Side-chain swaps in an antibody Fv against Hoyosella RsbW

The starting design is an antibody Fv that sits against helices and an adjoining loop of RsbW, a serine/threonine-protein kinase from Hoyosella. All structures and outcomes here are computed rather than measured, with each effect judged by the score a structure prediction model gives the interface.

Target sequence: MTAANRSEIHRDATVRVAVRADLEYLHVFRGVAELMSASAGFDYDATDDLRLAVDEIAATLIEISASDSDVLCEFRENGSGLHVTMTADYAVAPLPNPNNFRWHIVKTLTDELSWDEDLDPAQRDGADGVRPKTVVRIVKRKAPSPRGRS

Starting design: VH: QVQLQQSGPRLVRPSQTLSLTCAISGDSVTSDLVEWSWIRQSPSRGLEWLGRTIYRSKWFDDYAVSVKSRITVNPDTSRNQFTLQLNSVTPEDTALYYCARVETELNSPGFPSDYWGQGTLVTVSS VL: QSALTQPASVSGSPGQSITISCTGTSSNIGDDDSVSWYQQHPDKAPKVLLYEVNKRASGVSSRFSGSKSGNTASLTISGLQAEDQADYHCSSKIEERHEVFGGGTKLTVL

Structure prediction before any mutation:
């Protein structure tokens, strides 16, 4: 991570949460997503969309993570909306097919979806100490405010 | 066993709305990871997927680009059925309409339609 | 017109093997393993034969097999029988999980 990237991550109301890669902790990500969405001023439907999207992404990352690793979720609010970055610290399998139903759900519920896989997951299990990471990013945009009207 | 029973009018006038119903037995319209779709067939276009709805915590709808501005697929949980509504029909919408079921998995690329209704031939004519 | 191209007709004699092709692009056939094949007899709804390129649906004879190479999927019917006379449709699930079909192939058993 470059210095410029660190600055952007911390620029606005950044919240970071990390839990062990275990489905038992999924509810923590859902709860923080709801709080961040409400704090950003999203309505109930947009908050529900974001919570569902975060839930599917977190479940995916946990399923591909080493059992003794963490999943990190970062929330950043700015004028355009809420940006969520989720990271598997030690990915031991590739992300599933991007045309699967789970990614379709996330694409439908969000305005942007992107991901990066650090290394070929076929070389997983930390050969030579390498810990490949997988990052997923989503954005939920705010509806534009009415301009100069009642 | 899953069965899909279709109903609806067989003749619709141009510019009106085509409405068809697909009643489900042996399954629930709210079954997780099950897509409920409409497909039509005509001599000139062959089989044409129109759209689908699917339930996973909420409803997710997708429609073919060719009809997206005119189509709605609506689930009815109380009657365990789903409907096709196609607005502003023209004679080019004359076709044999099928409802269909697709069971899927979260991480699969997609499964085929495993159960089909009996088909409803709809003519759009003055 | 159809997103996937099939021959309009094929024919064969009983006992022979025939192959029906389904050609698309990298985005609907080449890079995707969601190719399916349907058999449709006159006045009947389509019935699944194969899915995920080469997996047979329940109850489908091993005489039906599938393959894919590049942007072309193929259905092969070995030991052709009179009841195989039907229309055959290929399909694929594409972006946004939309389904696209080939134009269909009429198989005539001579």
């Amino acid at each position: 991570m470059t210095a410029a990237n660190r600055s952007e991550i911390h620029r606005d109301a950044t919240v970071r949460v990390a839990v062990r890669a275990d489905l038992e902790y999924l509810h923590v990500f859902r709860g923080v997503a709801e709080l961040m969405s409400a704090s950003a001023g999203f309505d109930y439907d947009a908050t529900d969309d974001l919570r569902l999207a975060v839930d599917e992404i977190a479940a995916t990352l946990i399923e591909i993570s080493a059992s003794d690793s963490d999943v990190l979720c970062e929330f950043r609010e700015n004028g355009s909306g809420l940006h969520v970055t989720m990271t598997a610290d030690y990915a031991v399998a590739p992300l599933p097919n991007p045309n699967n139903f789970r990614w379709h759900i996330v694409k439908t519920l969000t305005d942007e979806l992107s991901w990066d896989e650090d290394l070929d997951p076929a070389q997983r299990d930390g050969a030579d100490g390498v810990r490949p990471k997988t990052v997923v990013r989503i954005v939920k945009r705010k509806a534009p405010s009415p301009r100069g009207r009642s | 066993q899953v069965q899909l029973q279709q109903s609806g009018p067989r003749l619709v006038r141009p510019s009106q709305t085509l409405s068809l119903t697909c009643a489900i037995s042996g399954d629930s319209v709210t079954s997780d990871l099950v897509e409920w779709s409409w497909i039509r067939q005509s001599p000139s276009r062959g089989l044409e997927w129109l759209g689908r709805t699917i339930y996973r915590s909420k409803w997710f709808d997708d429609y073919a680009v060719s009809v997206k501005s005119r189509i709605t697929v609506n689930p009815d949980t109380s009657r365990n059925q789903f409907t096709l509504q196609l607005n502003s029909v023209t004679p080019e919408d004359t076709a044999l309409y099928y409802c269909a079921r697709v069971e899927t998995e979260l991480n699969s690329p997609g499964f085929p339609s495993d159960y089909w209704g009996q088909g409803t031939l709809v003519t759009v004519s003055s | 017109q159809s997103a996937l191209t099939q021959p309009a007709s094929v024919s064969g004699s009983p006992g022979q093997s025939i192959t029906i092709s389904c050609t698309g692009t990298s985005s609907n056939i080449g890079d995707d393993d969601s190719v399916s094949w349907y058999q449709q007899h006159p006045d009947k709804a389509p019935k699944v034969l194969l899915y995920e390129v080469n997996k047979r649906a329940s109850g489908v004879s091993s005489r039906f097999s599938g393959s894919k190479s590049g942007n072309t999927a193929s259905l092969t019917i070995s030991g052709l029988q009179a009841e195989d006379q039907a229309d055959y449709h290929c399909s694929s699930k594409i972006e946004e999980r939309h389904e696209v079909f080939g134009g269909g192939t009429k198989l005539t058993v001579l």

HC and LC mark the binder's heavy and light chains, each numbered sequentially rather than by an antibody scheme. In CDR-H2, HC Arg56 and HC Lys58 form salt bridges with target Glu56 and Asp49, respectively, while HC Phe60 lies against target Ile105, Thr108 and Leu109. HC Leu33, HC Ile54 and LC Arg97 gather around target Phe101, and CDR-H3 reaches the target loop at Pro96 and Asn100. Each variant is compared with the parent sequence, meaning the best design up to that point.

What does HC R52T do in CDR-H2? The variant is inferior by the score. HC Arg52 hydrogen-bonds to target His104, and with threonine there the complex cannot be placed reliably. A short, branched side chain may suit this site poorly, but there are no dependable new contacts to confirm that.

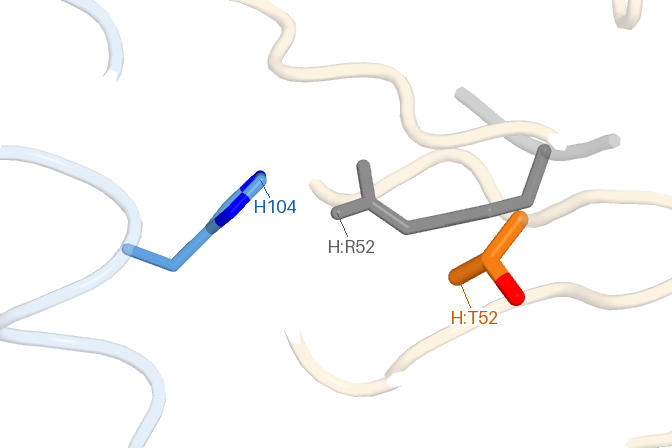
HC R52T beside target His104, with the old side chain in gray, the new one in orange and the target in blue. In every panel, a dashed line is a polar contact in that particular model; the text follows the consensus of the predictions, so the two can differ.

How does HC S108H, in CDR-H3, compare? It ties with the parent sequence and is not kept. Serine only grazes target Asn100 and Phe101, and histidine does the same, so the extra bulk apparently finds nothing more to hold.

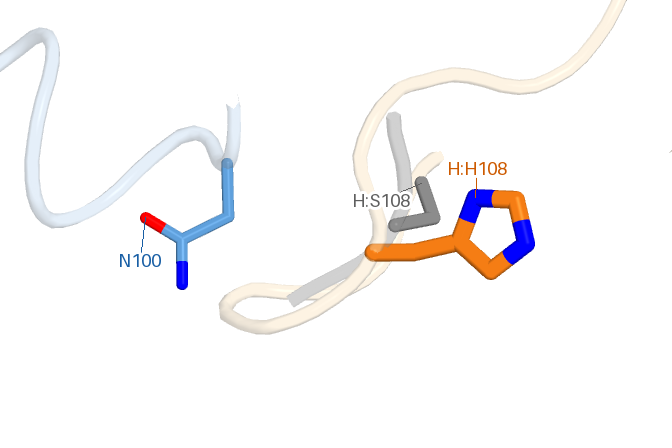
HC S108H near target Asn100.

What follows from reversing a CDR-H2 charge with HC R52E? The score is about the same, so the parent sequence stays. Glutamate has no lasting contact with the target, and the hydrogen bonds from HC Arg52 and framework HC Asp62 to target His104 both disappear. A new bond from HC Asn107 to target Glu63 may compensate. A positive charge at HC position 52 thus seems dispensable, though the contacts do not explain why glutamate is tolerated and threonine is not.

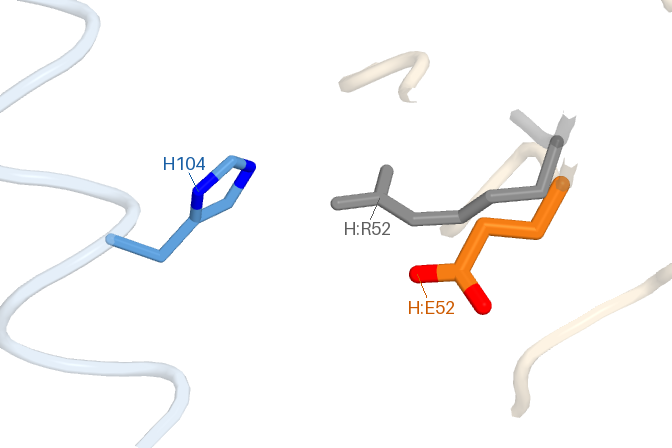
HC R52E with target His104.

Where does HC R56Y + HC F60S + LC E96D rank? By the score it is inferior, and it yields no trustworthy pose. The CDR-H2 swaps remove the salt bridge to target Glu56 and the ring covering target Ile105, Thr108 and Leu109. LC Glu96, in CDR-L3, only brushes target His104 and Lys107 to begin with. Uncovering the hydrophobic patch is a plausible cost, but no swap is isolated here.

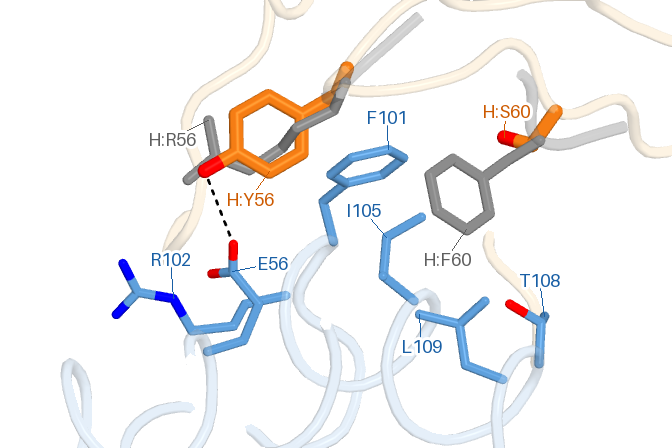
HC R56Y + HC F60S with target Glu56, Phe101, Arg102, Ile105, Thr108 and Leu109.

What happens when HC L106Q puts a polar side chain into CDR-H3? The score holds level, and leucine is retained. HC Leu106 makes backbone-to-backbone hydrogen bonds with target Phe101 and Arg102, whereas glutamine simply rests against that arginine. Meanwhile LC Glu96 gains a hydrogen bond to target His104, which may even out the exchange.

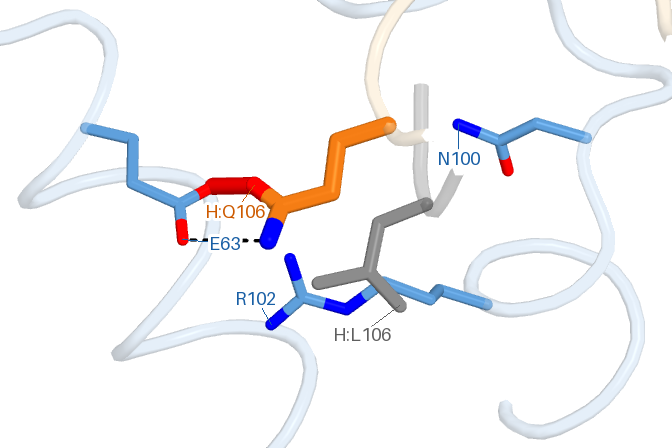
HC L106Q with target Glu63, Asn100 and Arg102, the old binder overlaid on the new pose.

How does LC H98Y fare in CDR-L3? It is superior by the score and becomes the parent sequence. Neither histidine nor tyrosine touches the target consistently, so the effect is presumably indirect, perhaps through loop shape. HC Phe60 and HC Leu106 now pack against target Phe101, and LC Glu95 meets target Asn99. In return, target Phe101 loses its contact with HC Leu33 and its backbone bond with HC Leu106, and HC Asp62 no longer bonds to target His104. These shifts do not clearly explain the gain.

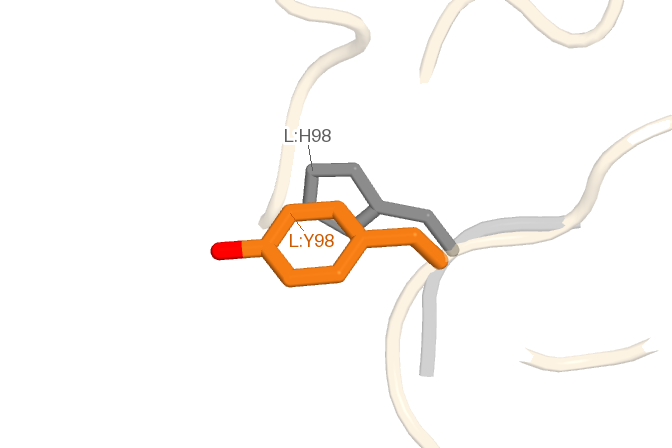
LC H98Y, with the old binder overlaid on the new pose and no target residue near enough to draw.

What is the effect of HC R56E in CDR-H2? This variant is far inferior by the score and is dropped. HC Arg56 pairs with target Glu56, despite lying near the like charge of target Arg102. With glutamate, the prediction settles on no reliable arrangement. The likely reason is that an attraction to target Glu56 becomes a repulsion between two acids.

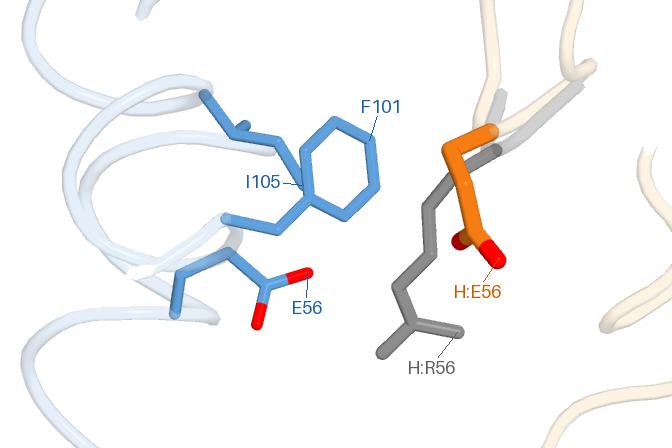
HC R56E overlaid on the parent sequence's pose, with target Glu56, Phe101 and Ile105.

What comes of the aromatic pair LC D32Y + LC R97W? The score rates it superior, and both swaps carry forward. In CDR-L1, LC Tyr32 reaches target Asn99, where aspartate had no stable contact. In CDR-L3, LC Trp97 keeps arginine's packing against target Phe101 and His104 and adds target Asn100, but gives up a hydrogen bond to the histidine.

Elsewhere, HC Leu33 and HC Thr104 replace HC Phe60 and HC Leu106 against target Phe101, HC Asp62 regains its bond to target His104, and HC Lys58 leaves target Leu109. Broad rings may cover the target loop better, though the credit belongs to the pair.

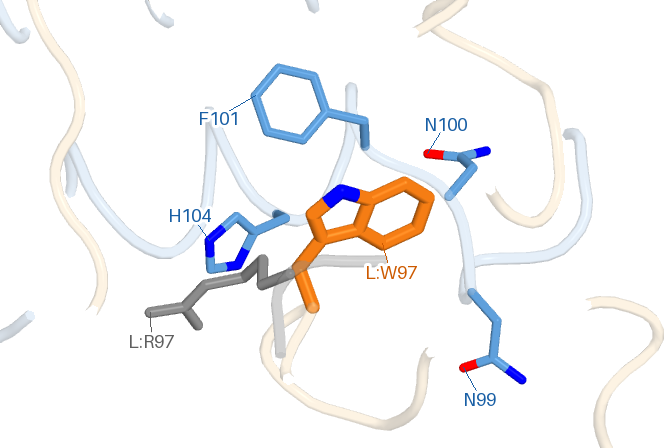
LC R97W with target Asn99, Asn100, Phe101 and His104.

How does the design respond to HC I54F in CDR-H2? It comes out superior by the score, and the swap joins the parent sequence. Isoleucine touches only target Phe101, while phenylalanine also reaches target Ile105, probably filling this hydrophobic surface more completely. HC Ser108 gains a backbone-to-backbone hydrogen bond with target Phe101, and LC Glu96 takes over from LC Trp97 against target Asn100 and Phe101.

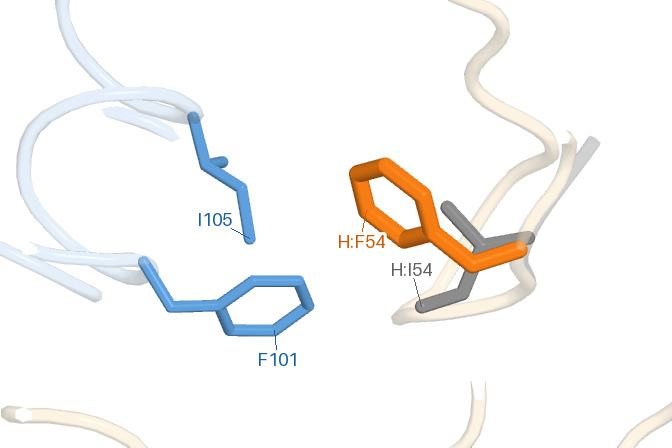
HC I54F with target Phe101 and Ile105.

What does HC R56Y do on its own? It leaves the score essentially unchanged and is not adopted. Tyrosine trades the salt bridge with target Glu56 for a hydrogen bond and packing, keeps contact with target Ile105 and adds target Phe101. It also removes the positive charge near target Arg102. HC Leu106 gains contact with target Phe101, LC Trp97 reclaims target Asn100 and Phe101 from LC Glu96, and HC Arg52 loses its bond to target His104. Gains and losses appear to cancel.

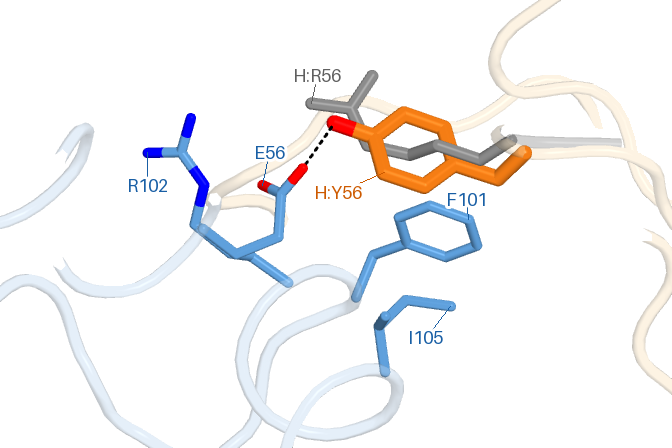
HC R56Y with target Glu56, Phe101, Arg102 and Ile105.

And what of HC R56Y + LC I94D + LC W97R? Superior by the score, this combination is the new parent sequence. HC Tyr56 makes the same contacts as it does alone. In CDR-L3, LC Asp94 forms a backbone hydrogen bond to target Asn99, where isoleucine had no regular partner. The restored LC Arg97 lies against target Asn99, Phe101 and His104, whereas tryptophan touched only the histidine.

CDR-H3 also engages further: HC Leu106 meets target Phe101, HC Pro109 meets target Asn99, and HC Asn107 bonds to target Glu63. HC Lys58 leaves target Leu52, and LC Glu96 leaves target Asn100 and Phe101. Since the tyrosine alone is neutral, the LC swaps probably contribute, but their shares cannot be separated.

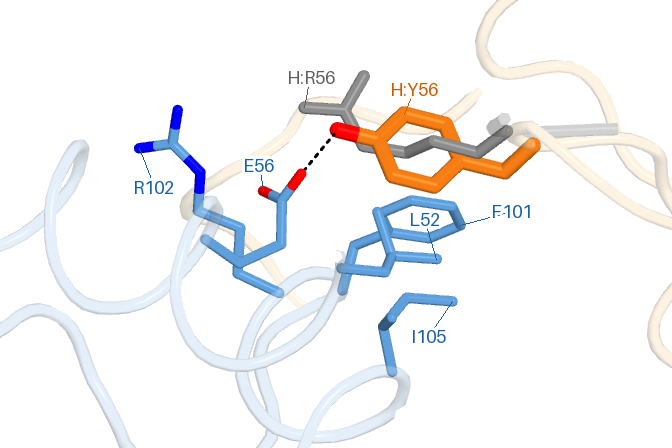
HC R56Y with target Leu52, Glu56, Phe101, Arg102 and Ile105.

Where does HC L106I + LC Y32S stand? It is inferior by the score, so neither swap is kept. In CDR-H3, isoleucine reproduces leucine's packing against target Phe101 and Arg102 and its backbone bond to the latter. In CDR-L1, serine loses tyrosine's hold on target Asn97 and Asn99, and HC Pro109 and LC Lys93 also lose their contacts with target Asn99. That points toward the missing ring, without proving it responsible.

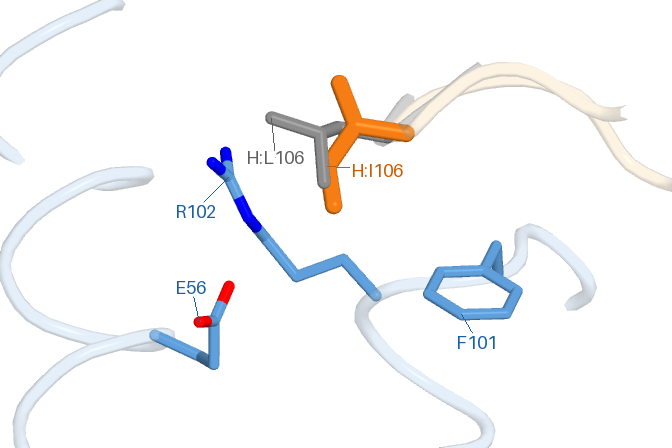
HC L106I with target Glu56, Phe101 and Arg102.

What results from HC E35D + HC Y56F + HC N107Y, one swap in each HC loop? The score finds it inferior, and the parent sequence stands. HC Asp35 loses glutamate's faint touch on target Phe101. HC Phe56 preserves the ring packing but lacks the hydroxyl that bonds to target Glu56. HC Tyr107 keeps asparagine's contacts with target Glu63 and Pro96, packs more widely and adds a hydrogen bond to target Arg102. However, LC Lys93 and LC Asp94 lose their backbone bonds to target Asn99. The lost polar contacts may outweigh the additions, though no single swap can be blamed.

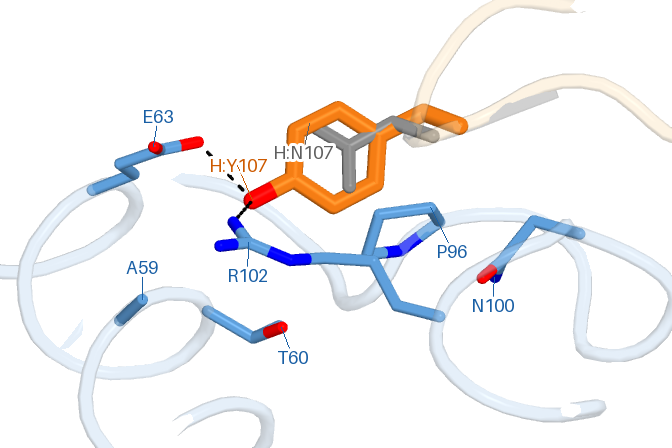
HC N107Y among target residues including Glu63, Pro96, Asn100 and Arg102.

How does LC R97P perform in CDR-L3? It proves inferior by the score, and arginine stays. LC Arg97 spans target Asn99, Phe101 and His104, while proline touches only the histidine. Shorter reach is a likely cause, and proline's constraint on the backbone may add to it.

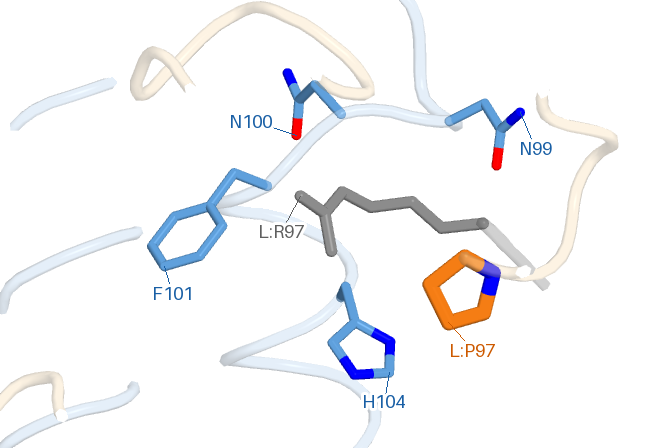
LC R97P with target Asn99, Asn100, Phe101 and His104.

The best design overall is HC I54F + HC R56Y + LC D32Y + LC I94D + LC H98Y. It is far superior to the start by the score, and its interface is predicted with confidence, although real binding is untested.

Final design: VH: QVQLQQSGPRLVRPSQTLSLTCAISGDSVTSDLVEWSWIRQSPSRGLEWLGRTFYYSKWFDDYAVSVKSRITVNPDTSRNQFTLQLNSVTPEDTALYYCARVETELNSPGFPSDYWGQGTLVTVSS VL: QSALTQPASVSGSPGQSITISCTGTSSNIGDYDSVSWYQQHPDKAPKVLLYEVNKRASGVSSRFSGSKSGNTASLTISGLQAEDQADYHCSSKDEERYEVFGGGTKLTVL

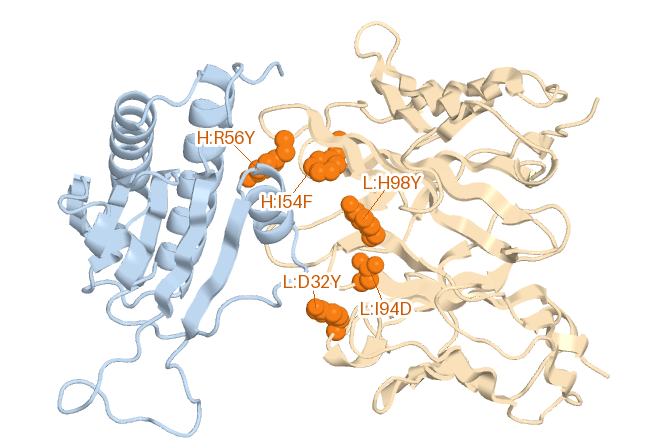
The whole final complex, with the target in pale blue, the binder in pale orange and side chains that differ from the start as orange spheres.

Against this target, the predictions favor aromatic cover for the helical patch of Phe101, Ile105, Thr108 and Leu109, supplied by HC Phe54, HC Tyr56 and HC Phe60, with HC Leu33 and HC Leu106 alongside. They also favor polar partners for the target's acids: HC Lys58 for Asp49, HC Asn107 for Glu63, and tyrosine or arginine at HC position 56 for Glu56. CDR-H3 adds backbone bonds to target Phe101 and Arg102, while HC Arg52 and HC Asp62 bond to target His104.

Around target Asn99, the preferred arrangement has a ring at LC position 32, backbone bonds from LC Lys93 and LC Asp94, and a large side chain at LC position 97, with LC Tyr98 apparently helping indirectly. The predictions argue most strongly against glutamate at HC position 56, and also against threonine at HC position 52 and proline at LC position 97. Serine in place of HC Phe60 or LC Tyr32 looks unfavorable too, on the weaker evidence of combined swaps.